A binder for this site had to cover a hydrophobic patch of leucines and aromatic rings while accommodating the charged side chains around it. The target was a bacterial protein annotated as a type II restriction endonuclease with an NgoFVII C-terminal B3-like DNA-binding domain. All structures and binding effects described here were predicted by computation, not measured.

Target sequence: MFFENQSNNQQGDYQNFLEIVGSLSNLYSDSKTPYLYYRIAEKLFCRAFKADDLSRGDVSIDAKKGLIGIGLKTFLANNNKTFQKIAEFNNDRELYIGLSNKKLIEKVANLRNARIQFAKKTYQTQSSIYHCVLREESKFKIFESNMDKIAINNIQHIKINAKKNVIKFDDDINDYSFSLSKSTLSKRFDSTNPSLILDEFDINILKDPLLTLQECFTQEKIFLTDTKIKQTVYLPLYSKNMEVFEKSGLNQWNAKGRVRHANEIYIPVPIVIHNNFPNFFPSRDMPFSLKLPNGKIMKSKMCQDSSKALMSYSNKELGQWLLRDVLELPEGELLTYAKLQFLGIDSVRIDKINDLEFEINFAKVGSYETFKETYL

Starting 72-residue minibinder: HIDEEEKKELEKILNEEIKYIRKKLANDPELAEIFIEILKETKKINPERFIEGVPVIVFLVELYVKREKKKQ

Predicted complex (target, then binder):
């Protein structure tokens, strides 16, 4: 699917990175099975294939290259038919608690499908796949499969294990499992078909990594040049009490009494952000570039008293992208916290590249609160 | 098994190494984050091995630095 269409050099780089990281598995334990932490897998994939790293956005895909979205998985090969988590709905329990098993599974499938569609709209992808690194004794194996929406009309074989609170079902394409206690949806990844194993690499786990590296790389010291350090802030799309007020800058408020276009919105910037990061954003009304998750550049500015508003420089571009293109809200419809929760997001992440260039990504539920507790 | 004082000491070590790694690899922040995630995961899974892993990661950072200087 994806891996076999990459250049031989990129495939080779990926193999080398996996071999290096896998060789360091003894830092974690004395296992014969090489370890690969999923966050490392994401970074190695993006580095090797020159893919866009979307893991900061906390959406259903971890990377993209061209029009292909990639969900990255790493797991033990075991019997080659394992269930692996593909989505979590802890913050959506009120949407399905109390429904019959069939209606609950249909609601969960709709939530999953909406998140897949949201990622496609947000990142401008046409298709998505899972890229998996299977771990077994002394080896990594590359396995890929499609990231299918659940065919809701084909949901069948609903079976509950009431004592364990797990519902299994299929849609004639894939097998799924939903844990009621964990609010997690899993899909079976079946790698028993050898044609789905795209490559495999022997991994030599170093018994004593420090000693081995010293023997290979002794004696010379070289000095580095200086570089920049990237900064990040999070902006909530909600107010206290987990609400998006009707008169929020994200909704179509009537500024200064004039009637404004439905797309004239702003993302509120809490003053505490400016107090703790006073030089992060440019001065009020100074234009800067904001790279959207789809790769497009939006000319933007800080505006209003105390720079409390992040806006597109064109009054309508932000609203067109955020409300209409990504969230698919019709004009006149209010953005609500329930809509954000349905999509699994509550905030945006702003990365500063330099004084005039920034990136914006969506962030999962809870991201701003974690940021606030850590840095504000 | 480690106690709360040991946990605080390991967190202090981790934070110091994060600062070091980011400074040394400021030209390649993607690589810096890879090494940092390795250290964080080591500390989480096996705190005793975290102590042994710090010198390994520091050594890899210094080797990368040496290699990049030779290209100049």
């Amino acid at each position: 699917m994806f891996f076999e269409n990459q250049s031989n050099n990129q495939q080779g780089d990926y193999q080398n990175f996996l071999e290096i990281v896998g060789s360091l598995s003894n830092l974690y334990s004395d296992s014969k099975t090489p370890y690969l932490y999923y966050r490392i897998a994401e970074k190695l994939f993006c580095r090797a294939f020159k893919a866009d790293d979307l893991s900061r956005g906390d959406v259903s895909i971890d990377a993209k290259k061209g029009l292909i979205g990639i969900g990255l998985k790493t797991f033990l090969a075991n019997n080659n038919k394992t269930f692996q988590k593909i989505a979590e709905f802890n913050n959506d329990r009120e949407l399905y608690i109390g429904l019959s098993n069939k209606k609950l599974i249909e609601k969960v499938a709709n939530l999953r499908n909406a998140r897949i569609q949201f990622a496609k709209k947000t990142y401008q992808t046409q298709s998505s796949i899972y890229h998996c690194v299977l771990r077994e004794e002394s080896k990594f194996k590359i396995f890929e499969s499609n990231m299918d929406k659940i065919a809701i009309n084909n949901i069948q074989h609903i079976k509950i294990n009431a004592k364990k609170n797990v519902i299994k079902f299929d849609d004639d394409i894939n097998d799924y499992s939903f844990s009621l206690s964990k609010s997690t949806l899993s899909k079976r990844f079946d790698s028993t078909n050898p044609s789905l194993i795209l490559d495999e690499f022997d991994i030599n786990i170093l018994k004593d990594p420090l000693l081995t590296l010293q023997e290979c790389f002794t004696q010379e010291k070289i000095f580095l040049t200086d570089t920049k350090i990237k900064q990040t802030v999070y902006l909530p799309l909600y107010s206290k009490n987990m609400e998006v007020f009707e008169k929020s800058g994200l909704n179509q408020w009537n500024a200064k009494g004039r009637v404004r276009h439905a797309n004239e919105i702003y993302i509120p910037v809490p003053i505490v952000i400016h107090n703790n990061f006073p030089n992060f954003f440019p001065s009020r009304d100074m234009p800067f570039s904001l790279k959207l998750p789809n790769g497009k550049i939006m000319k933007s500015k800080m505006c209003q008293d105390s720079s409390k508003a992040l806006m597109s420089y064109s009054n309508k571009e932000l609203g067109q992208w955020l409300l209409r293109d990504v969230l698919e809200l019709p004009e006149g419809e209010l953005l609500t916290y329930a809509k954000l929760q349905f999509l699994g997001i509550d905030s945006v992440r702003i990365d500063k590249i330099n004084d005039l260039e920034f990136e914006i990504n969506f962030a999962k539920v809870g991201s701003y609160e974690t940021f606030k507790e850590t840095y504000l | 098994h480690i106690d709360e004082e040991e946990k605080k000491e390991l967190e202090k070590i981790l934070n110091e190494e994060i600062k070091y790694i980011r400074k040394k690899l400021a030209n390649d922040p993607e690589l810096a984050e890879i090494f940092i995630e390795i250290l964080k995961e080591t500390k989480k899974i096996n705190p005793e091995r975290f102590i042994e892993g710090v010198p390994v990661i520091v050594f890899l950072v210094e080797l990368y630095v040496k290699r990049e200087k030779k290209k100049q």

The binder presented its second and third helices to the target. Each variant added mutations to the best design so far and was compared with it.

The first variant was D28N+E37D+E41N. Binder Asp28 had formed a salt bridge with target Arg47, Glu37 had rested against target Arg39 and Ile40, and Glu41 had nestled among target Tyr28, Tyr35 and Tyr37, hydrogen-bonding to Tyr35. It ranked lower, with no reliable binding pose. Removing a charge and shortening two side chains may have put these partners out of reach.

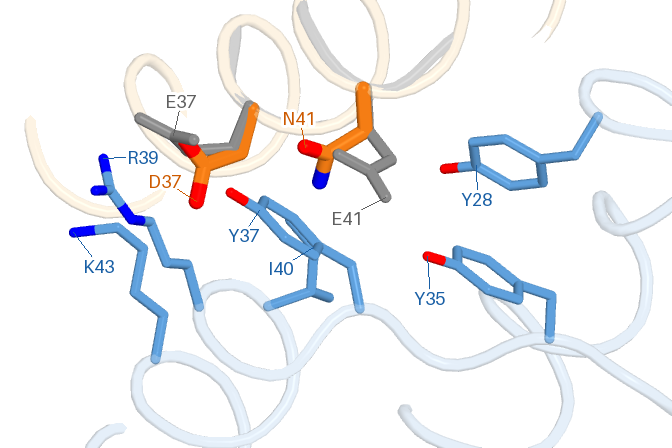
Binder mutations E41N and E37D near target Tyr35, Arg39 and Ile40, with old side chains gray, new ones orange and target residues blue. The close-ups each come from a single predicted structure, whose polar contacts are dashed; the text goes by what most predictions agree on, which may be fewer bonds.

E37K+R67K+K69E changed binder Glu37 again, along with Arg67, which grazed target Ile222, and Lys69, which had no lasting contact. This variant also ranked lower, and its placement was uncertain. A lysine beside target Arg39 could have been repelled, though that mutation was not tested alone.

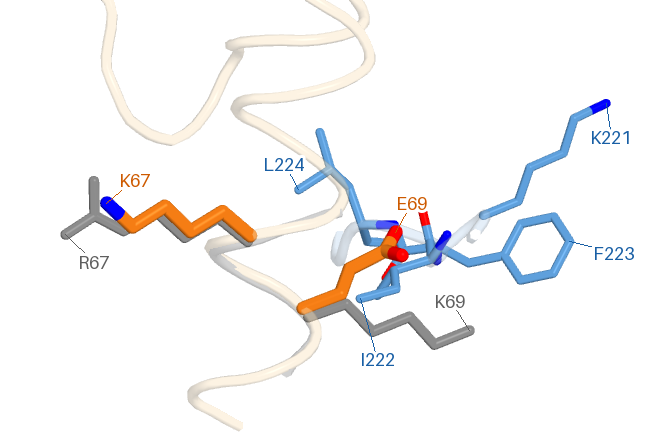
R67K and K69E with target Lys221, Ile222 and Phe223.

In N27D+E30Y+L31N, binder Asn27 had made a backbone hydrogen bond to target Thr227, Glu30 had paired with target Arg47, and Leu31 had brushed that arginine. The result was a lower rank and no dependable pose. Losing the acid or the nonpolar leucine might have been responsible.

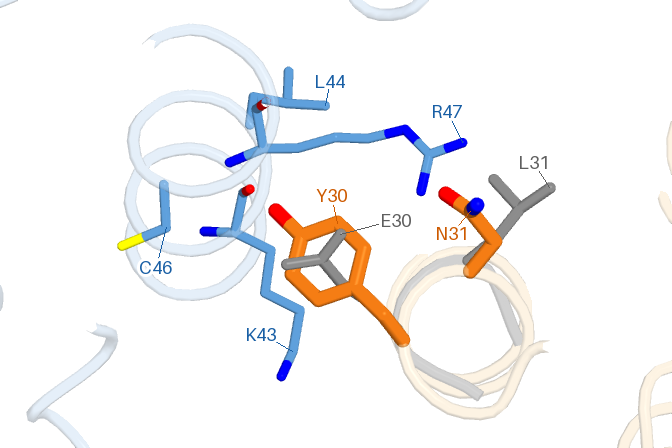
E30Y and L31N near target Lys43 and Arg47.

F59L+K66R altered the third helix, where binder Phe59 lay against target Leu210, Leu213, Gln214 and Phe217, and Lys66 just reached Phe217. This variant ranked far higher and became the best design so far. Leu59 kept all those partners except Leu210, while Arg66 packed against target Phe217 and hydrogen-bonded to its backbone and that of Cys216. Elsewhere, binder Leu31 settled against target Phe17 and Arg47, and binder Glu30 lost its salt bridge. The smaller leucine may have seated the helix better, or arginine may have anchored it.

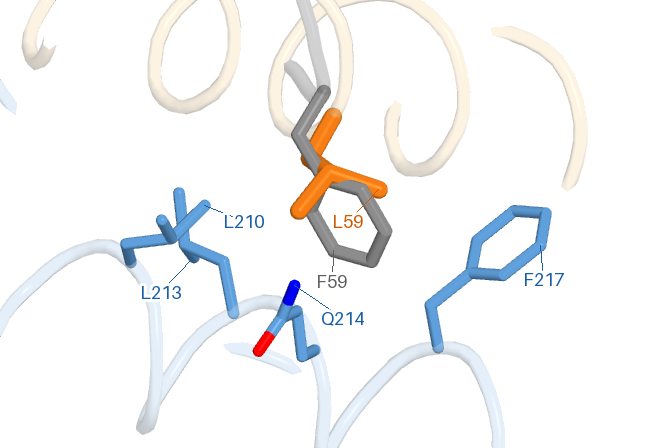
F59L among target Leu210, Leu213, Gln214 and Phe217.

Next came L31H+E33R+R49P. Besides binder Leu31, it replaced Glu33, which leaned on target Lys43, and Arg49, which hydrogen-bonded to the target's Asn26 backbone and paired with its Asp30. It ranked far lower, and the binder could not be placed reliably. Arginine beside lysine risked repulsion, and proline could not supply Arg49's polar bonds.

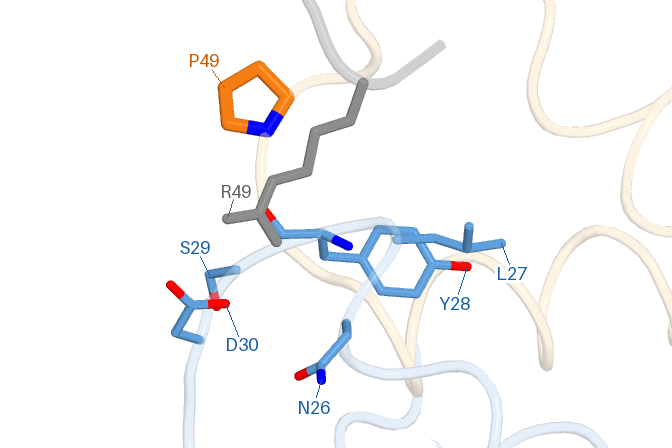
R49P beside target Asn26, Leu27 and Asp30.

Before E30Q+L60M+K70R, binder Glu30 packed against target Arg47, Leu60 touched target Ile20, Leu213 and Phe223, and Lys70 had no consistent partner. The variant ranked higher and was carried forward. Gln30 preserved the packing, Met60 added target Leu24, and Arg70 gained a salt bridge and a hydrogen bond to the backbone of target Glu220. Either fuller nonpolar packing or the new charge pair could explain the gain.

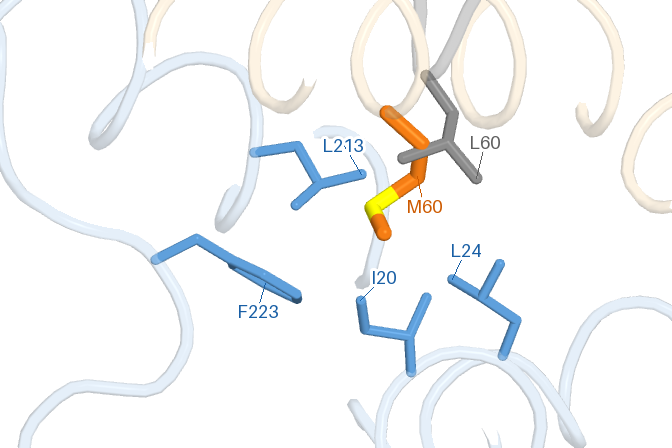
L60M among target Ile20, Leu24, Leu213 and Phe223.

D28S+E33I+L63P replaced the binder's Asp28 and Glu33, still beside target Arg47 and Lys43, and Leu63, which covered target Leu213, Cys216 and Phe217. A far lower rank followed, without a trustworthy pose. Proline lacks the backbone NH that a helix needs, making it a plausible cause, although both acids were also gone.

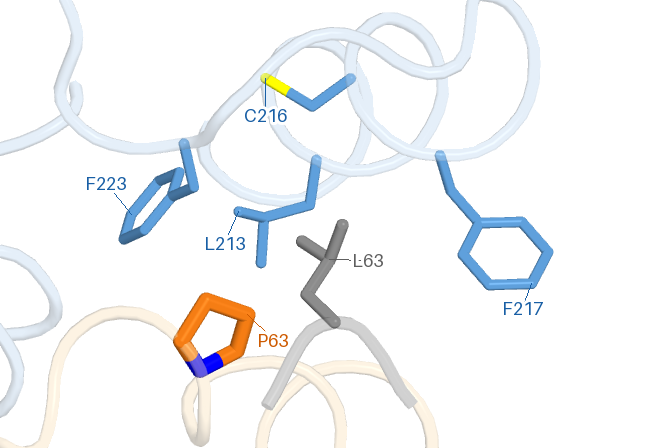
L63P facing target Leu213, Cys216 and Phe217.

With E62F+R70D+K71E, the changes fell on binder Glu62, against target Phe217, Arg70, paired with target Glu220, and Lys71, which had no stable contact. The design ranked far lower and found no convincing pose. Asp70 would have replaced an attraction to Glu220 with a likely repulsion.

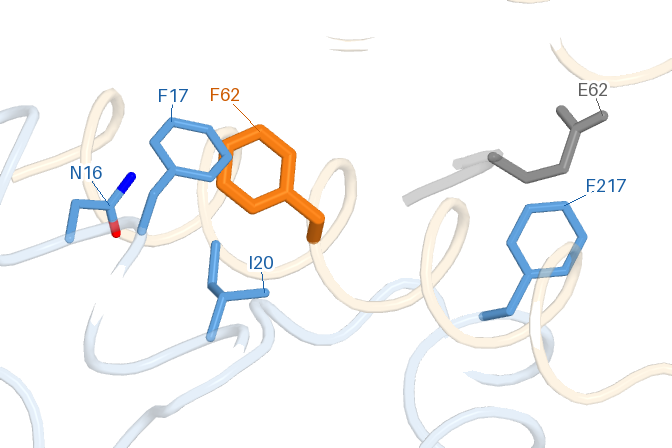
E62F near target Phe17, Ile20 and Phe217.

L59K+R66K+R70K put lysine in place of binder Leu59, on target Leu213, Gln214 and Phe217, and of the two arginines bonded around target Phe217 and Glu220. It too ranked far lower, its pose unresolved. Lysines at 66 and 70 had allowed a pose in the starting design, so suspicion fell mainly on burying a charge at 59.

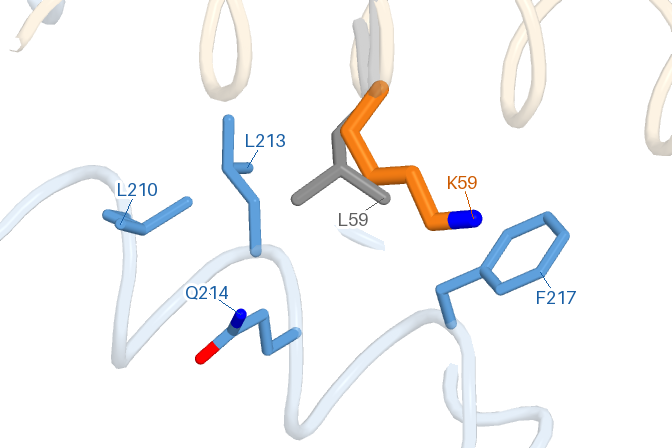
L59K among target Leu210, Leu213 and Phe217.

L31D+I38N+E62D involved binder Leu31, on target Phe17 and Arg47, Ile38, on target Ile40, and Glu62, on target Phe217. The variant ranked far lower, with no credible placement. Short polar side chains were probably poor covers for these largely nonpolar partners.

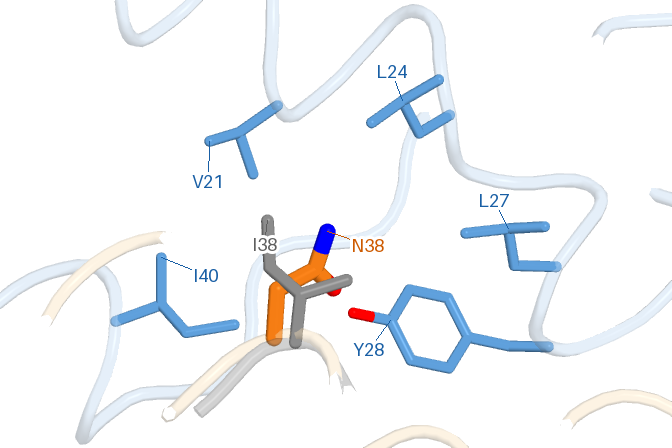
I38N near target Val21, Tyr28 and Ile40.

I38M+P55Q+L63M revisited binder Ile38 and Leu63, with their partners as before, and changed Pro55, which touched target Leu210. Ranking higher, it became the best design so far. Met38 added target Val21 and a backbone hydrogen bond to target Tyr28, and Gln55 kept Leu210. Met63 retained target Phe217 and traded Leu213 and Cys216 for Phe223. Flexible methionines may have fitted the surface better, and removing proline may have steadied the helix.

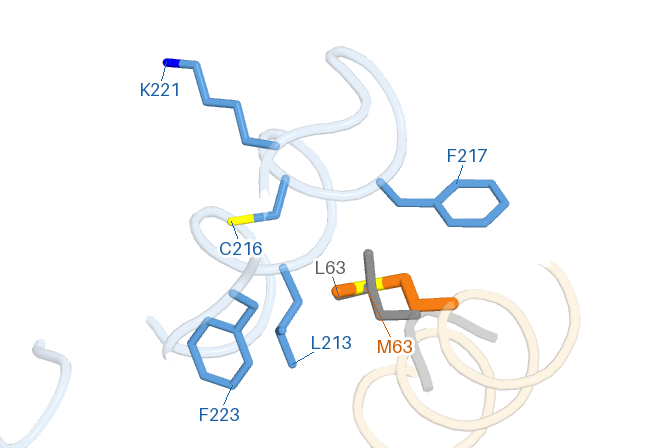
L63M near target Leu213, Phe217 and Phe223.

At the time of E37M+R49H+R66F, binder Glu37 lay against target Arg39 and Lys43, while Arg49 and Arg66 hydrogen-bonded to the backbones of target Asn26 and Phe217, respectively. This combination ranked far lower. Met37 kept its neighbors and added target Ile40, but His49 only grazed target Leu27, and Phe66 shifted to target Ile222. Extra packing apparently could not offset the loss of both hydrogen bonds and an acid beside two positive charges.

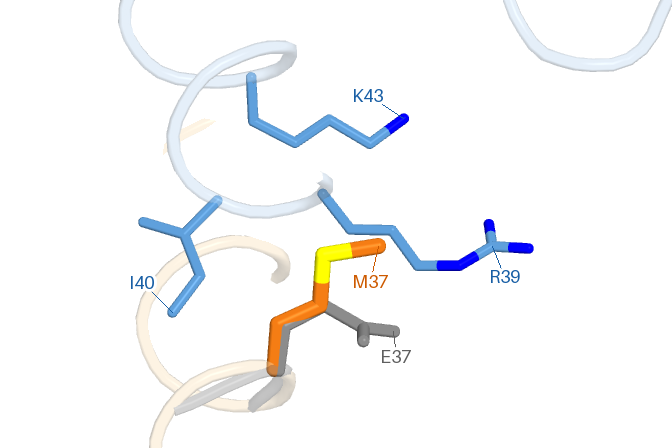
E37M beside target Arg39, Ile40 and Lys43.

K44R+I45V+E62K changed binder Lys44, which had no regular partner, Ile45, on target Tyr28 and Tyr35, and Glu62, still on target Phe217. The variant ranked higher and was kept. Arg44 skimmed target Tyr35 and Tyr37, Val45 held only Tyr28, and Lys62 stayed on Phe217. These contacts did not explain the improvement.

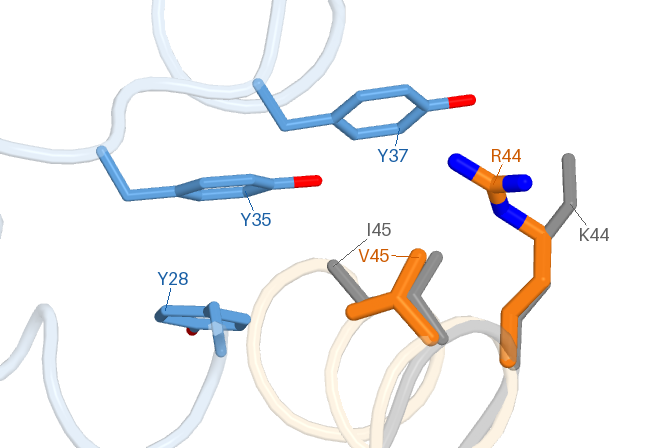
I45V and K44R beside target Tyr28, Tyr35 and Tyr37.

K24E+T42I+E48G replaced binder Lys24 and Glu48, neither in sustained contact, and Thr42, which lightly touched target Leu27 and Tyr28. Its rank was essentially unchanged, so it was not adopted. Ile42 packed against both residues to no evident net benefit, and the other two positions still lacked partners.

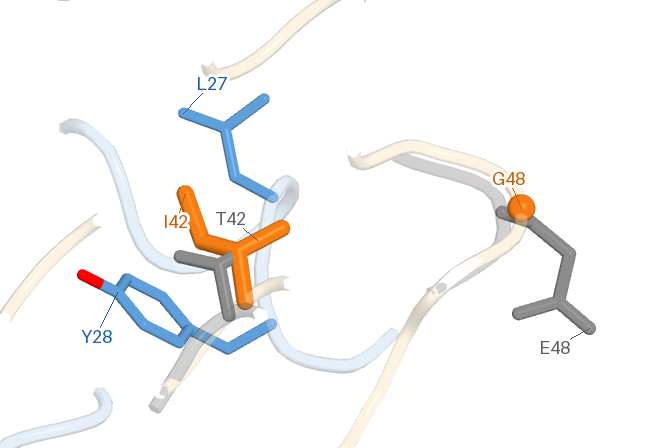
T42I and E48G with target Leu27 and Tyr28.

The best design overall carried E30Q+I38M+K44R+I45V+P55Q+F59L+L60M+E62K+L63M+K66R+K70R. It ranked far higher than the start, with a confidently predicted interface.

Final sequence: HIDEEEKKELEKILNEEIKYIRKKLANDPQLAEIFIEMLKETKRVNPERFIEGVQVIVLMVKMYVRREKRKQ

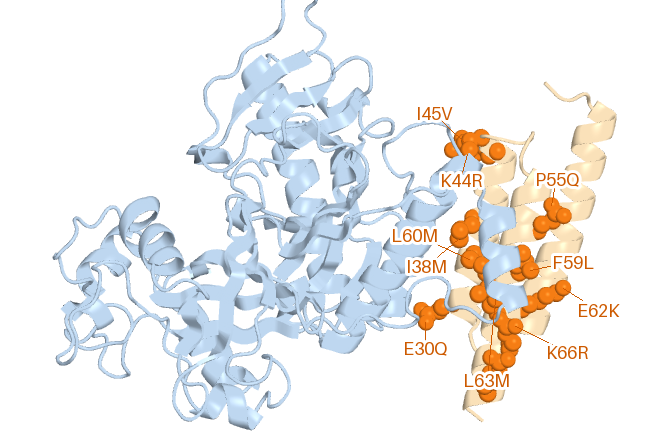
The final complex, with the target pale blue, the binder pale orange and mutated side chains as orange spheres.

Because mutations always came in groups, the lessons for single positions remained inferences. The predictions favored a nonpolar core, with leucine or methionine at binder positions 59, 60 and 63 covering target Leu24, Leu213, Phe217 and Phe223. On the second helix, they favored Leu31 against target Phe17 and Met38 against target Val21 and Ile40.

Around that core, they favored binder arginines at 49 and 66 to hydrogen-bond to the target backbone, and at 70 to pair with target Glu220. Acids were retained at binder positions 28, 33 and 37, facing target Arg47 and Lys43, and at 41, among the target's tyrosines. The changes to avoid, by these predictions, were polar or charged groups in the core, proline within the third helix, like charges placed face to face, and loss of the anchoring arginines.